The target is a hemerythrin-like domain-containing protein from Pseudomonadota: MLSMDTLNRQNHEIAELTKVLAHLIRERELCDTAIASSLLDRYVARVQEHFERNNTQIYGELLTHQDVAVNNTARRFLEGEKEIKKLFNDFVGHWCRRGLHIDNHERFTSEAEDIFRLVSRRIQAECEELYPLARRVDQGTGMAQHA

The starting design is an 80-residue minibinder: MKKKFKFSFKDKKEYKKYKKYYNKELKELLQEIIDFFKAQYGDDGEVDEDDFEELEEMLEDDVDIDKFFEKLLKILNSAR

Predicted complex (target, then binder):
């Protein structure tokens, strides 16, 4: 069952963590702290939960929908998500595998900022296009298929 | 074909719709950060407790996150 309250809460938390982490990682002195590591771990967990929630709650009905426009939109979002998940998982595997390990701050900051931006823009696109579509289908606005 | 990274993440549009909700949760995250550094430095007298109180006062209204971190860095630099 689609829960917009849950999706909104997760999105808010990810956005808040993103703003805070972007500041923490810019300065080496803040980046090398246990609080920065703790908040990055939380961000990673919340983003992973977000993608899993999409997979279990959003795409199923859309990908099997009889309206071609609904199906095509869902496929476009799913393909984009797979690309972002790959980049995200590579980032996590590289920097966070055994706890946060930063041997090159400039490289870490550059990669982290790219990931933050990709995730934020993805979530914004989901809120603007994917979730309204999913809500319409879930509420039956996909209409009887003229049976 | 690979997508190129885009590196601007201060997109104010993405935060505009959630401003009210962000303020409360943002303040809680910033308080976690204050509490961490108070535990690191505050008991020894290495950092002036009034400085952490100033940080906490910044959370009472609309938070300017850039100024918050500027002040935090200033406090931490003075602890050395």
């Amino acid at each position: 069952m689609l829960s917009m309250d849950t999706l909104n809460r997760q999105n808010h938390e990810i956005a808040e963590l993103t703003k805070v982490l972007a500041h923490l990682i810019r300065e080496r002195e803040l980046c090398d702290t246990a609080i920065a590591s703790s908040l990055l771990d939380r961000y990673v967990a919340r983003v992973q939960e977000h993608f899993e929630r999409n997979n279990t709650q959003i795409y199923g009905e859309l990908l099997t929908h009889q309206d071609v426009a609904v199906n095509n939109t869902a496929r476009r979002f799913l393909e984009g998500e797979k690309e972002i998940k790959k980049l995200f998982n590579d980032f996590v595997g590289h920097w966070c595998r055994r706890g946060l390990h930063i041997d090159n701050h400039e490289r870490f900051t550059s990669e982290a900022e790219d990931i933050f931006r990709l995730v934020s823009r993805r979530i914004q696109a989901e809120c603007e296009e994917l979730y309204p579509l999913a809500r319409r289908v879930d509420q039956g606005t996909g209409m009887a298929q003229h049976a | 074909m690979k997508k190129k990274f885009k590196f601007s993440f201060k997109d104010k549009k993405e935060y505009k719709k959630y401003k009210k909700y962000y303020n409360k949760e943002l303040k809680e995250l910033l308080q976690e950060i204050i509490d961490f550094f108070k535990a690191q430095y505050g008991d020894d007298g290495e950092v002036d407790e009034d400085d952490f109180e100033e940080l906490e006062e910044m959370l009472e209204d609309d938070v300017d996150i850039d100024k918050f971190f500027e002040k935090l860095l200033k406090i931490l630099n003075s602890a050395r």

The site is mostly helical. Binder helices 1 and 3 cover a hydrophobic patch formed by target Leu17, Val20, Leu24, Leu30, Ile35 and Leu39. Around it, binder Glu32 forms a salt bridge with target Arg42, binder Asp66 hydrogen-bonds to target His23, and two binder tyrosines meet target His12. Every structure here, like every rise, fall or lack of change in affinity, is computed rather than measured. All mutations are in the binder, and each mutant is built from, and compared with, the running best.

Ile33His + Phe69Gly gives far lower predicted affinity. Both original side chains touch target Leu24 in the hydrophobic patch. The mutant cannot be placed reliably, but a polar histidine and the loss of a whole phenyl ring probably spoil this packing.

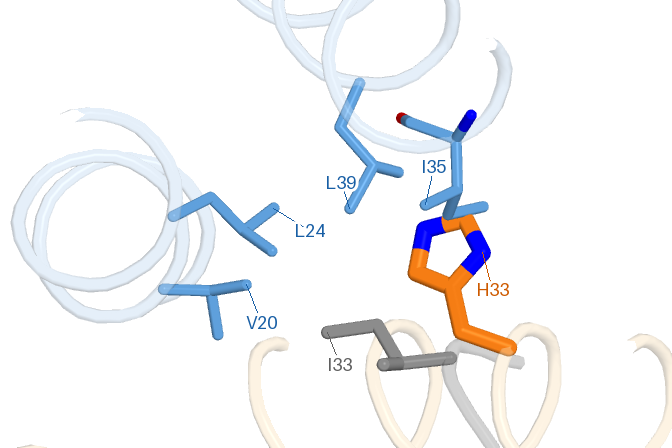
Ile33His, overlaid on the earlier pose near target Val20, Leu24, Ile35 and Leu39, with the old side chain gray, the new one orange and target residues blue. These views use one predicted model apiece and draw its polar contacts as dashes; the text counts only contacts that most of the models share.

With Tyr18Phe + Glu32Asp, predicted affinity is lower. The phenylalanine reaches target Asn8 and Arg9 as well as His12, and the shorter aspartate still pairs with target Arg42. The cost may lie in small rearrangements elsewhere, as binder Ile33 leaves target Leu24 and binder Ile65 leaves target His23.

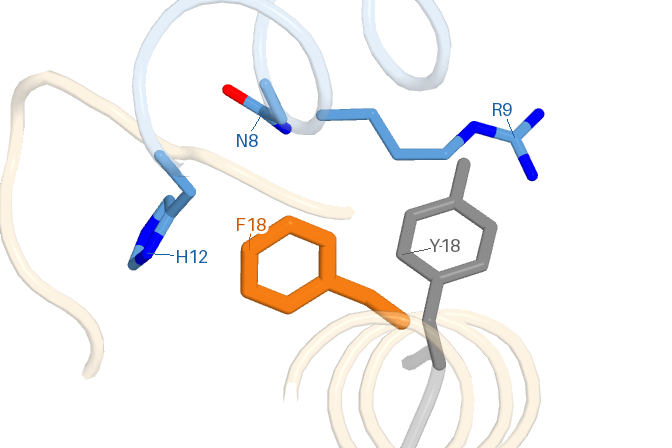
Tyr18Phe near target Asn8, Arg9 and His12, with the old binder overlaid on the new pose.

Phe9Tyr + Tyr22Ser has higher predicted affinity and becomes the running best. In the binder's N-terminal loop, Phe9 has no lasting partner, whereas tyrosine hydrogen-bonds to target His12. On helix 1, serine replaces a ring lying against target His12 and Glu16 and hydrogen-bonds to the glutamate. Both hydroxyls seem suited to this polar edge, though their contributions cannot be separated.

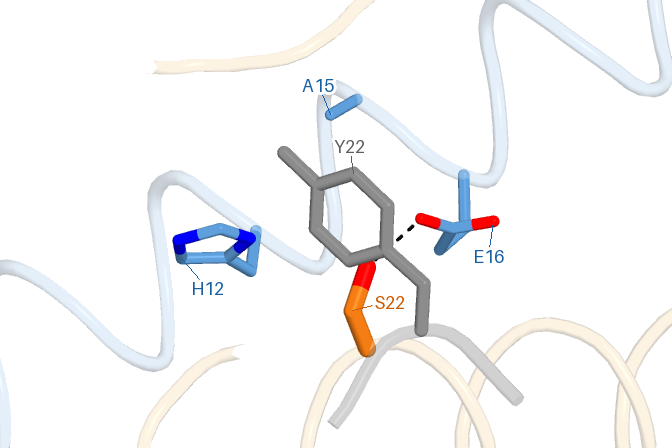
Tyr22Ser beside target His12, Ala15 and Glu16.

For Lys3Leu + Glu32Phe, predicted affinity is far lower, and no dependable binding mode emerges. Removing the lysine should relieve repulsion from target Arg121, but phenylalanine cannot form the salt bridge to target Arg42, which may matter more.

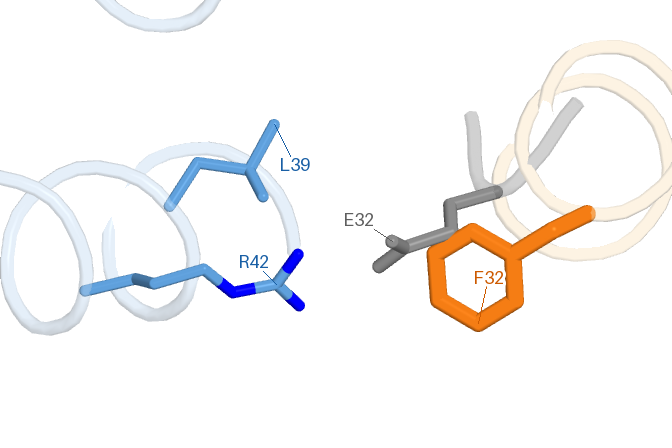
Glu32Phe, overlaid on the earlier pose near target Leu39 and Arg42.

Phe7Met + Phe36Met lowers predicted affinity sharply. Binder Phe7 lies against target Asn11, His12, Ile123 and Cys127, while its replacement holds none of them. At binder position 36, methionine keeps target Ile35 but loses Thr33 and Ala34. The binder also shifts, suggesting that flexible chains seat it less well than flat rings.

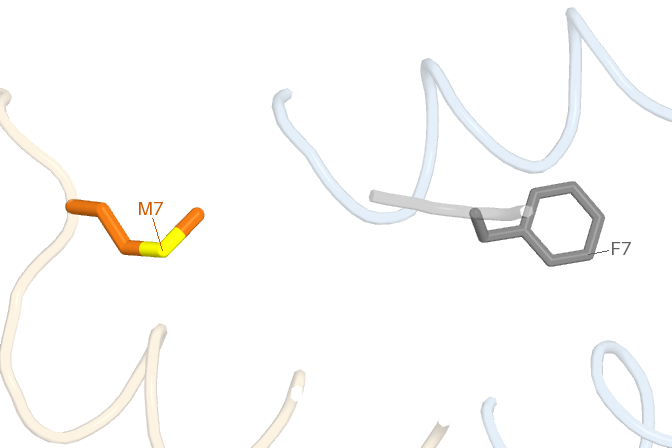
Phe7Met, with the old binder overlaid on the new pose and no target residue near enough to draw.

Phe5Trp + Ile65Tyr comes out far lower in predicted affinity. Tryptophan touches target Ala15 instead of Ser120, and tyrosine trades target Val20 for a hydrogen bond to Glu16. The bulkier rings may displace other residues, since binder Tyr9 and Tyr18 lose their hydrogen bonds to target His12 and Asp5, respectively.

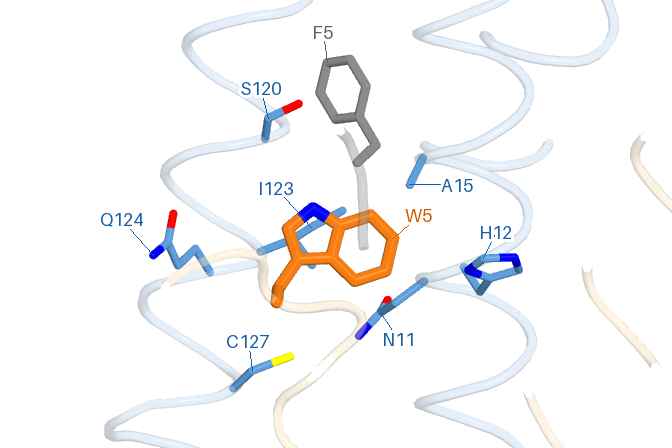
Phe5Trp near target Ala15, Ser120 and Ile123, with the old binder overlaid on the new pose.

In Ile33Phe + Leu73Met, predicted affinity is much lower. Phenylalanine adds target Val20 and Ile35 to its neighbors, and methionine retains target Glu27 and Leu30. Binder Phe69 slips from target Leu24 toward Val20, perhaps through crowding, but the contacts do not explain so large a drop.

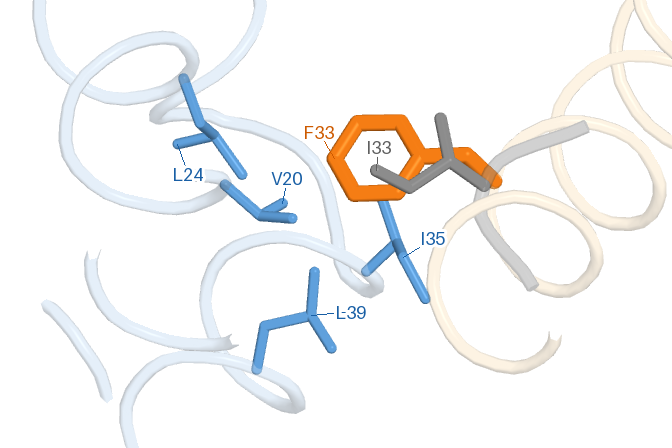
Ile33Phe among target Val20, Leu24, Ile35 and Leu39.

Lys10Val + Phe37Tyr brings a large fall in predicted affinity. Neither residue at binder position 10 steadily engages the target. The new tyrosine keeps target Leu30 but loses Thr33, and the binder loop loosens at Phe5 and Phe7. Either a hydroxyl beside the hydrophobic patch or an altered loop shape could be responsible.

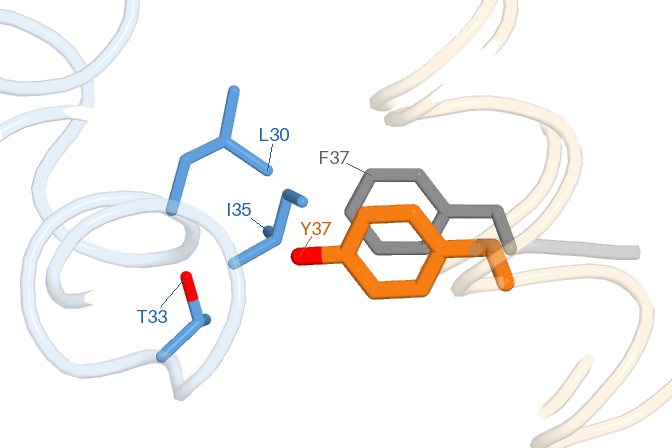
Phe37Tyr beside target Leu30, Thr33 and Ile35.

With Lys4Tyr + Ile65Leu, predicted affinity is higher, and both mutations join the running best. Where lysine has no stable contact, tyrosine settles against target Thr18, Ala22, Phe116 and Arg117, with a backbone hydrogen bond to target Ser120. Binder Lys2 also gains a salt bridge to target Glu113. Leucine keeps target Lys19 and His23 but gives up Val20, so a better-anchored loop is a plausible explanation, although neither mutation is tested alone.

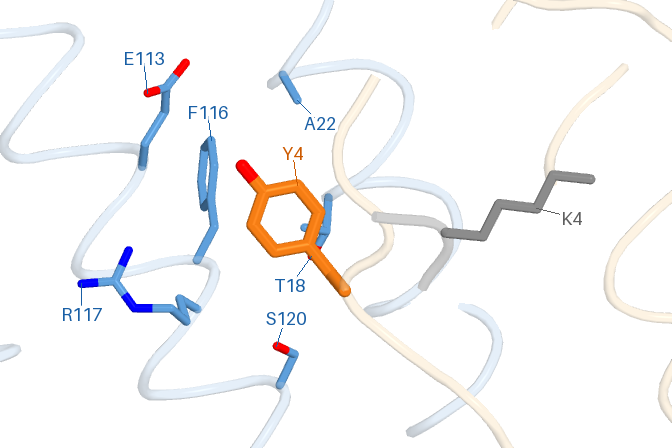
Lys4Tyr near target Thr18, Ala22, Phe116, Arg117 and Ser120, with the old binder overlaid on the new pose.

Phe5Met + Glu70Lys leaves predicted affinity about the same and is not kept. Binder Phe5 now rests on target Ile14, Ala15, Thr18, Ser120 and Ile123, and the similarly nonpolar methionine preserves all but Thr18, although binder Tyr4 loses its backbone hydrogen bond. Binder position 70 has no steady partner with either charge.

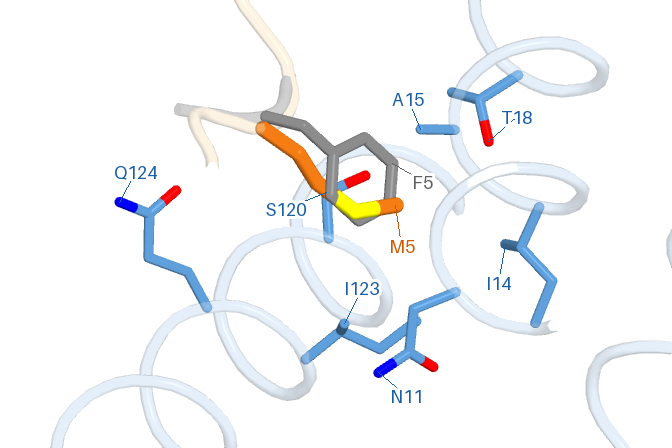
Phe5Met among target Ile14, Ala15, Thr18, Ser120 and Ile123.

Tyr18Leu + Ser22Tyr yields lower predicted affinity. Binder Tyr18 hydrogen-bonds to target Asp5 and lies along Asn8, Arg9 and His12, all of which leucine abandons. Restoring tyrosine at binder position 22 removes serine's hydrogen bonds to target His12 and Glu16. This polar stretch appears to reward well-placed hydroxyls.

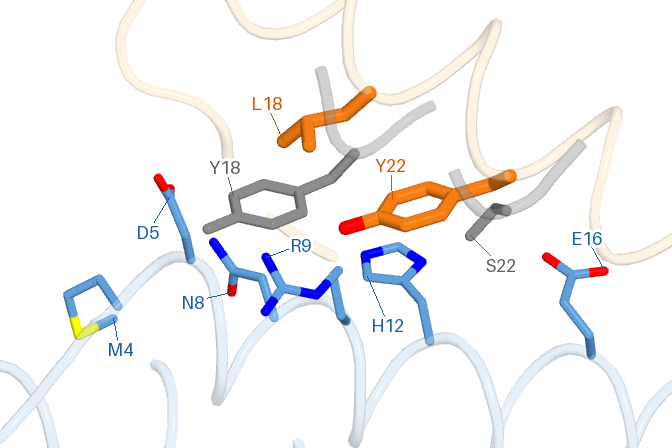
Tyr18Leu + Ser22Tyr facing target Asp5, Asn8, Arg9, His12 and Glu16.

For Phe5Met + Lys10Gly, predicted affinity is lower. This time methionine only grazes target Lys19, and binder Lys2 and Tyr4 lose contacts too. Because Phe5Met is tolerated alongside Glu70Lys, glycine may be making the loop too flexible, even though position 10 has no lasting target contact.

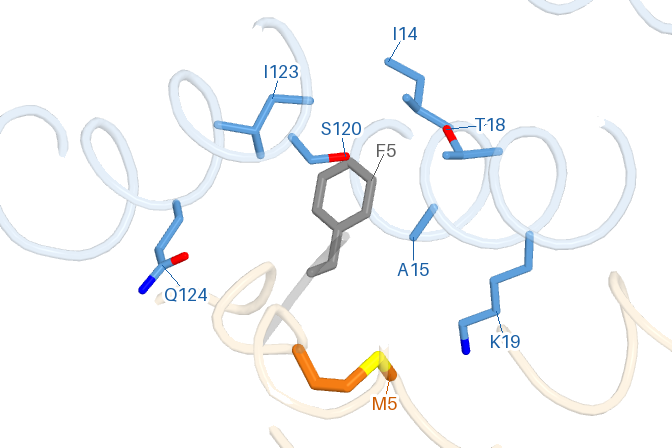
Phe5Met near target Ile14, Ala15, Thr18, Lys19 and Ile123.

Phe69Tyr + Leu76His is essentially neutral for predicted affinity, so the running best stands. Tyrosine and histidine hydrogen-bond to the backbones of target Val20 and Glu29, respectively. Binder Ile33 and Phe37 meanwhile lose some packing, which may cancel the polar gains.

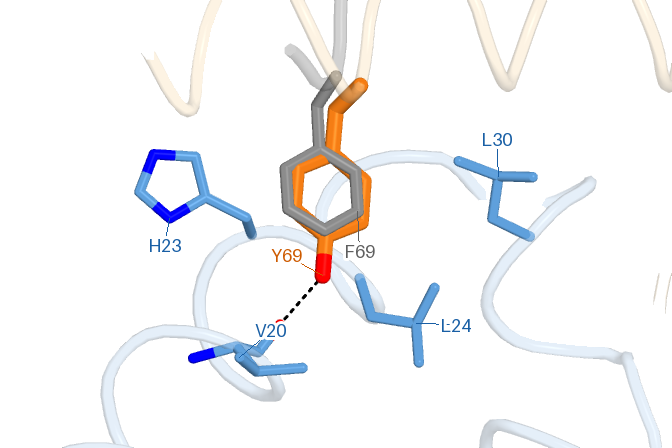
Phe69Tyr beside target Val20, His23, Leu24 and Leu30.

Tyr18Asn + Asp66Asn sends predicted affinity far lower and leaves the binder's placement uncertain. Asparagine is probably too short to replace the tyrosine spanning target Asp5 to His12. At binder position 66, a neutral amide may also be a weaker partner for target His23.

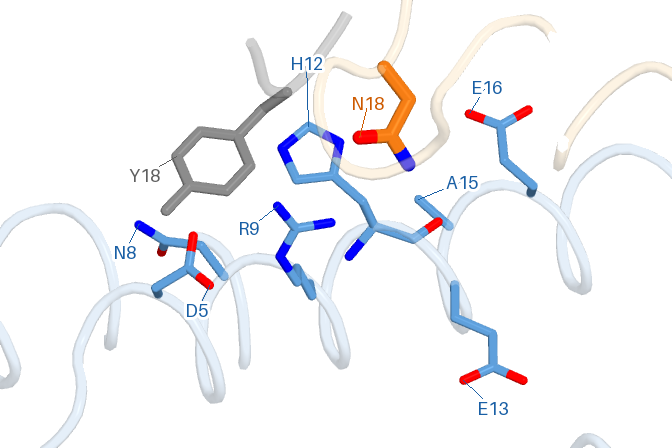
Tyr18Asn, overlaid on the earlier pose near target Asp5, Asn8, Arg9 and His12.

With Glu32Leu + Asp66Leu, predicted affinity is much lower, and the modelled complex is unreliable. Leucine can supply neither the salt bridge to target Arg42 nor the hydrogen bond to target His23, suggesting that at least one of these polar links is important.

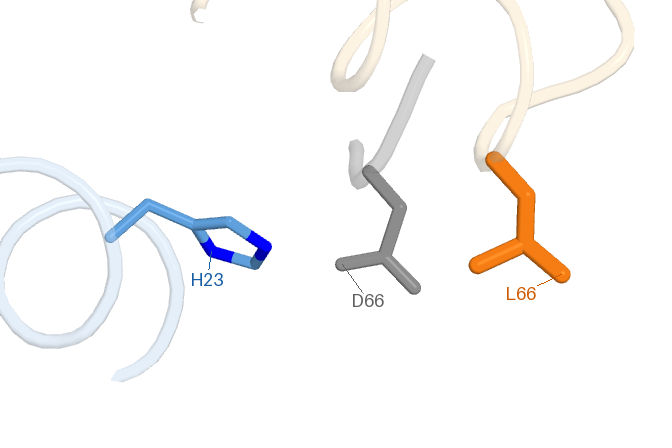
Asp66Leu, overlaid on the earlier pose beside target His23.

Phe7Tyr + Leu29Phe lowers predicted affinity. Tyrosine hydrogen-bonds to the backbone of target Asn11 but leaves Cys127, while phenylalanine exchanges target Val20 for the charged Glu13 and Arg42, probably poorer company for a nonpolar group. Binder Arg80 regains a salt bridge with target Glu29, but binder Lys2 and Ser22 lose their bonds to target Glu113 and Glu16.

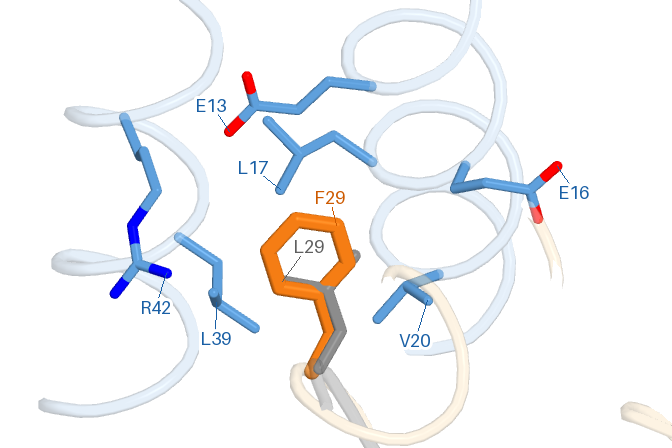
Leu29Phe among target Glu13, Glu16, Leu17, Val20 and Arg42.

Tyr9Gln + Phe69Trp has far lower predicted affinity. Glutamine does not keep the hydrogen bond to target His12, and tryptophan, despite its size, loses target Leu30. The binder shifts, and its Lys2 and Tyr4 shed contacts, so the disruption seems to extend along the loop.

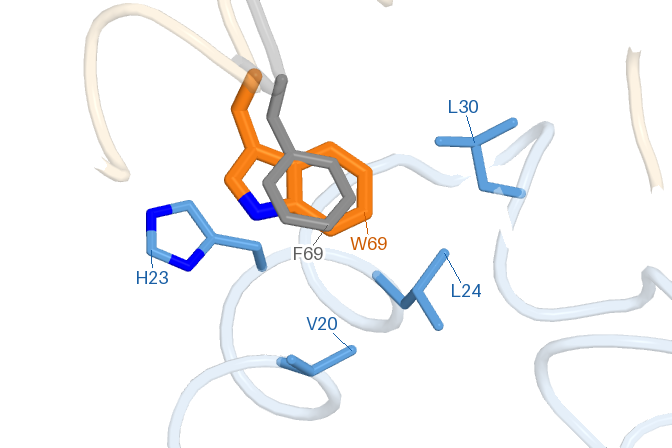
Phe69Trp near target Val20, His23, Leu24 and Leu30.

The best design overall carries Lys4Tyr + Phe9Tyr + Tyr22Ser + Ile65Leu, with a confidently modelled interface and higher predicted affinity than the start: MKKYFKFSYKDKKEYKKYKKYSNKELKELLQEIIDFFKAQYGDDGEVDEDDFEELEEMLEDDVDLDKFFEKLLKILNSAR

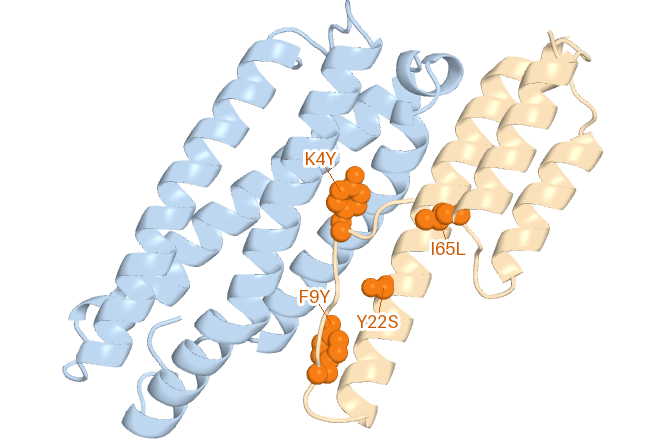
The final complex, with the target pale blue, the binder pale orange and side chains that differ from the start as orange spheres.

Against this target, the predictions favor a binder that covers the hydrophobic patch with aliphatic side chains at positions 29, 33 and 73 and phenylalanines at 36, 37 and 69, with tyrosine tolerated at 69 in one pairing. At the rim, they favor leucine at binder position 65 and carboxylates at 32 and 66, facing target Arg42 and His23. The polar stretch of target Asp5, His12 and Glu16 suits the hydroxyls of binder Tyr9, Tyr18 and Ser22. The binder loop extends the interface through aromatic Tyr4, Phe5 and Phe7, with Lys2 opposite target Glu113.

Since the mutations come in pairs, these preferences are inferences. They argue against stripping the rim carboxylates, shrinking binder Tyr18, adding bulk at binder positions 5, 29 and 33, or putting glycine or tryptophan at 69. They also call for care with loop residues such as binder Lys10, which may shape the interface without holding the target themselves.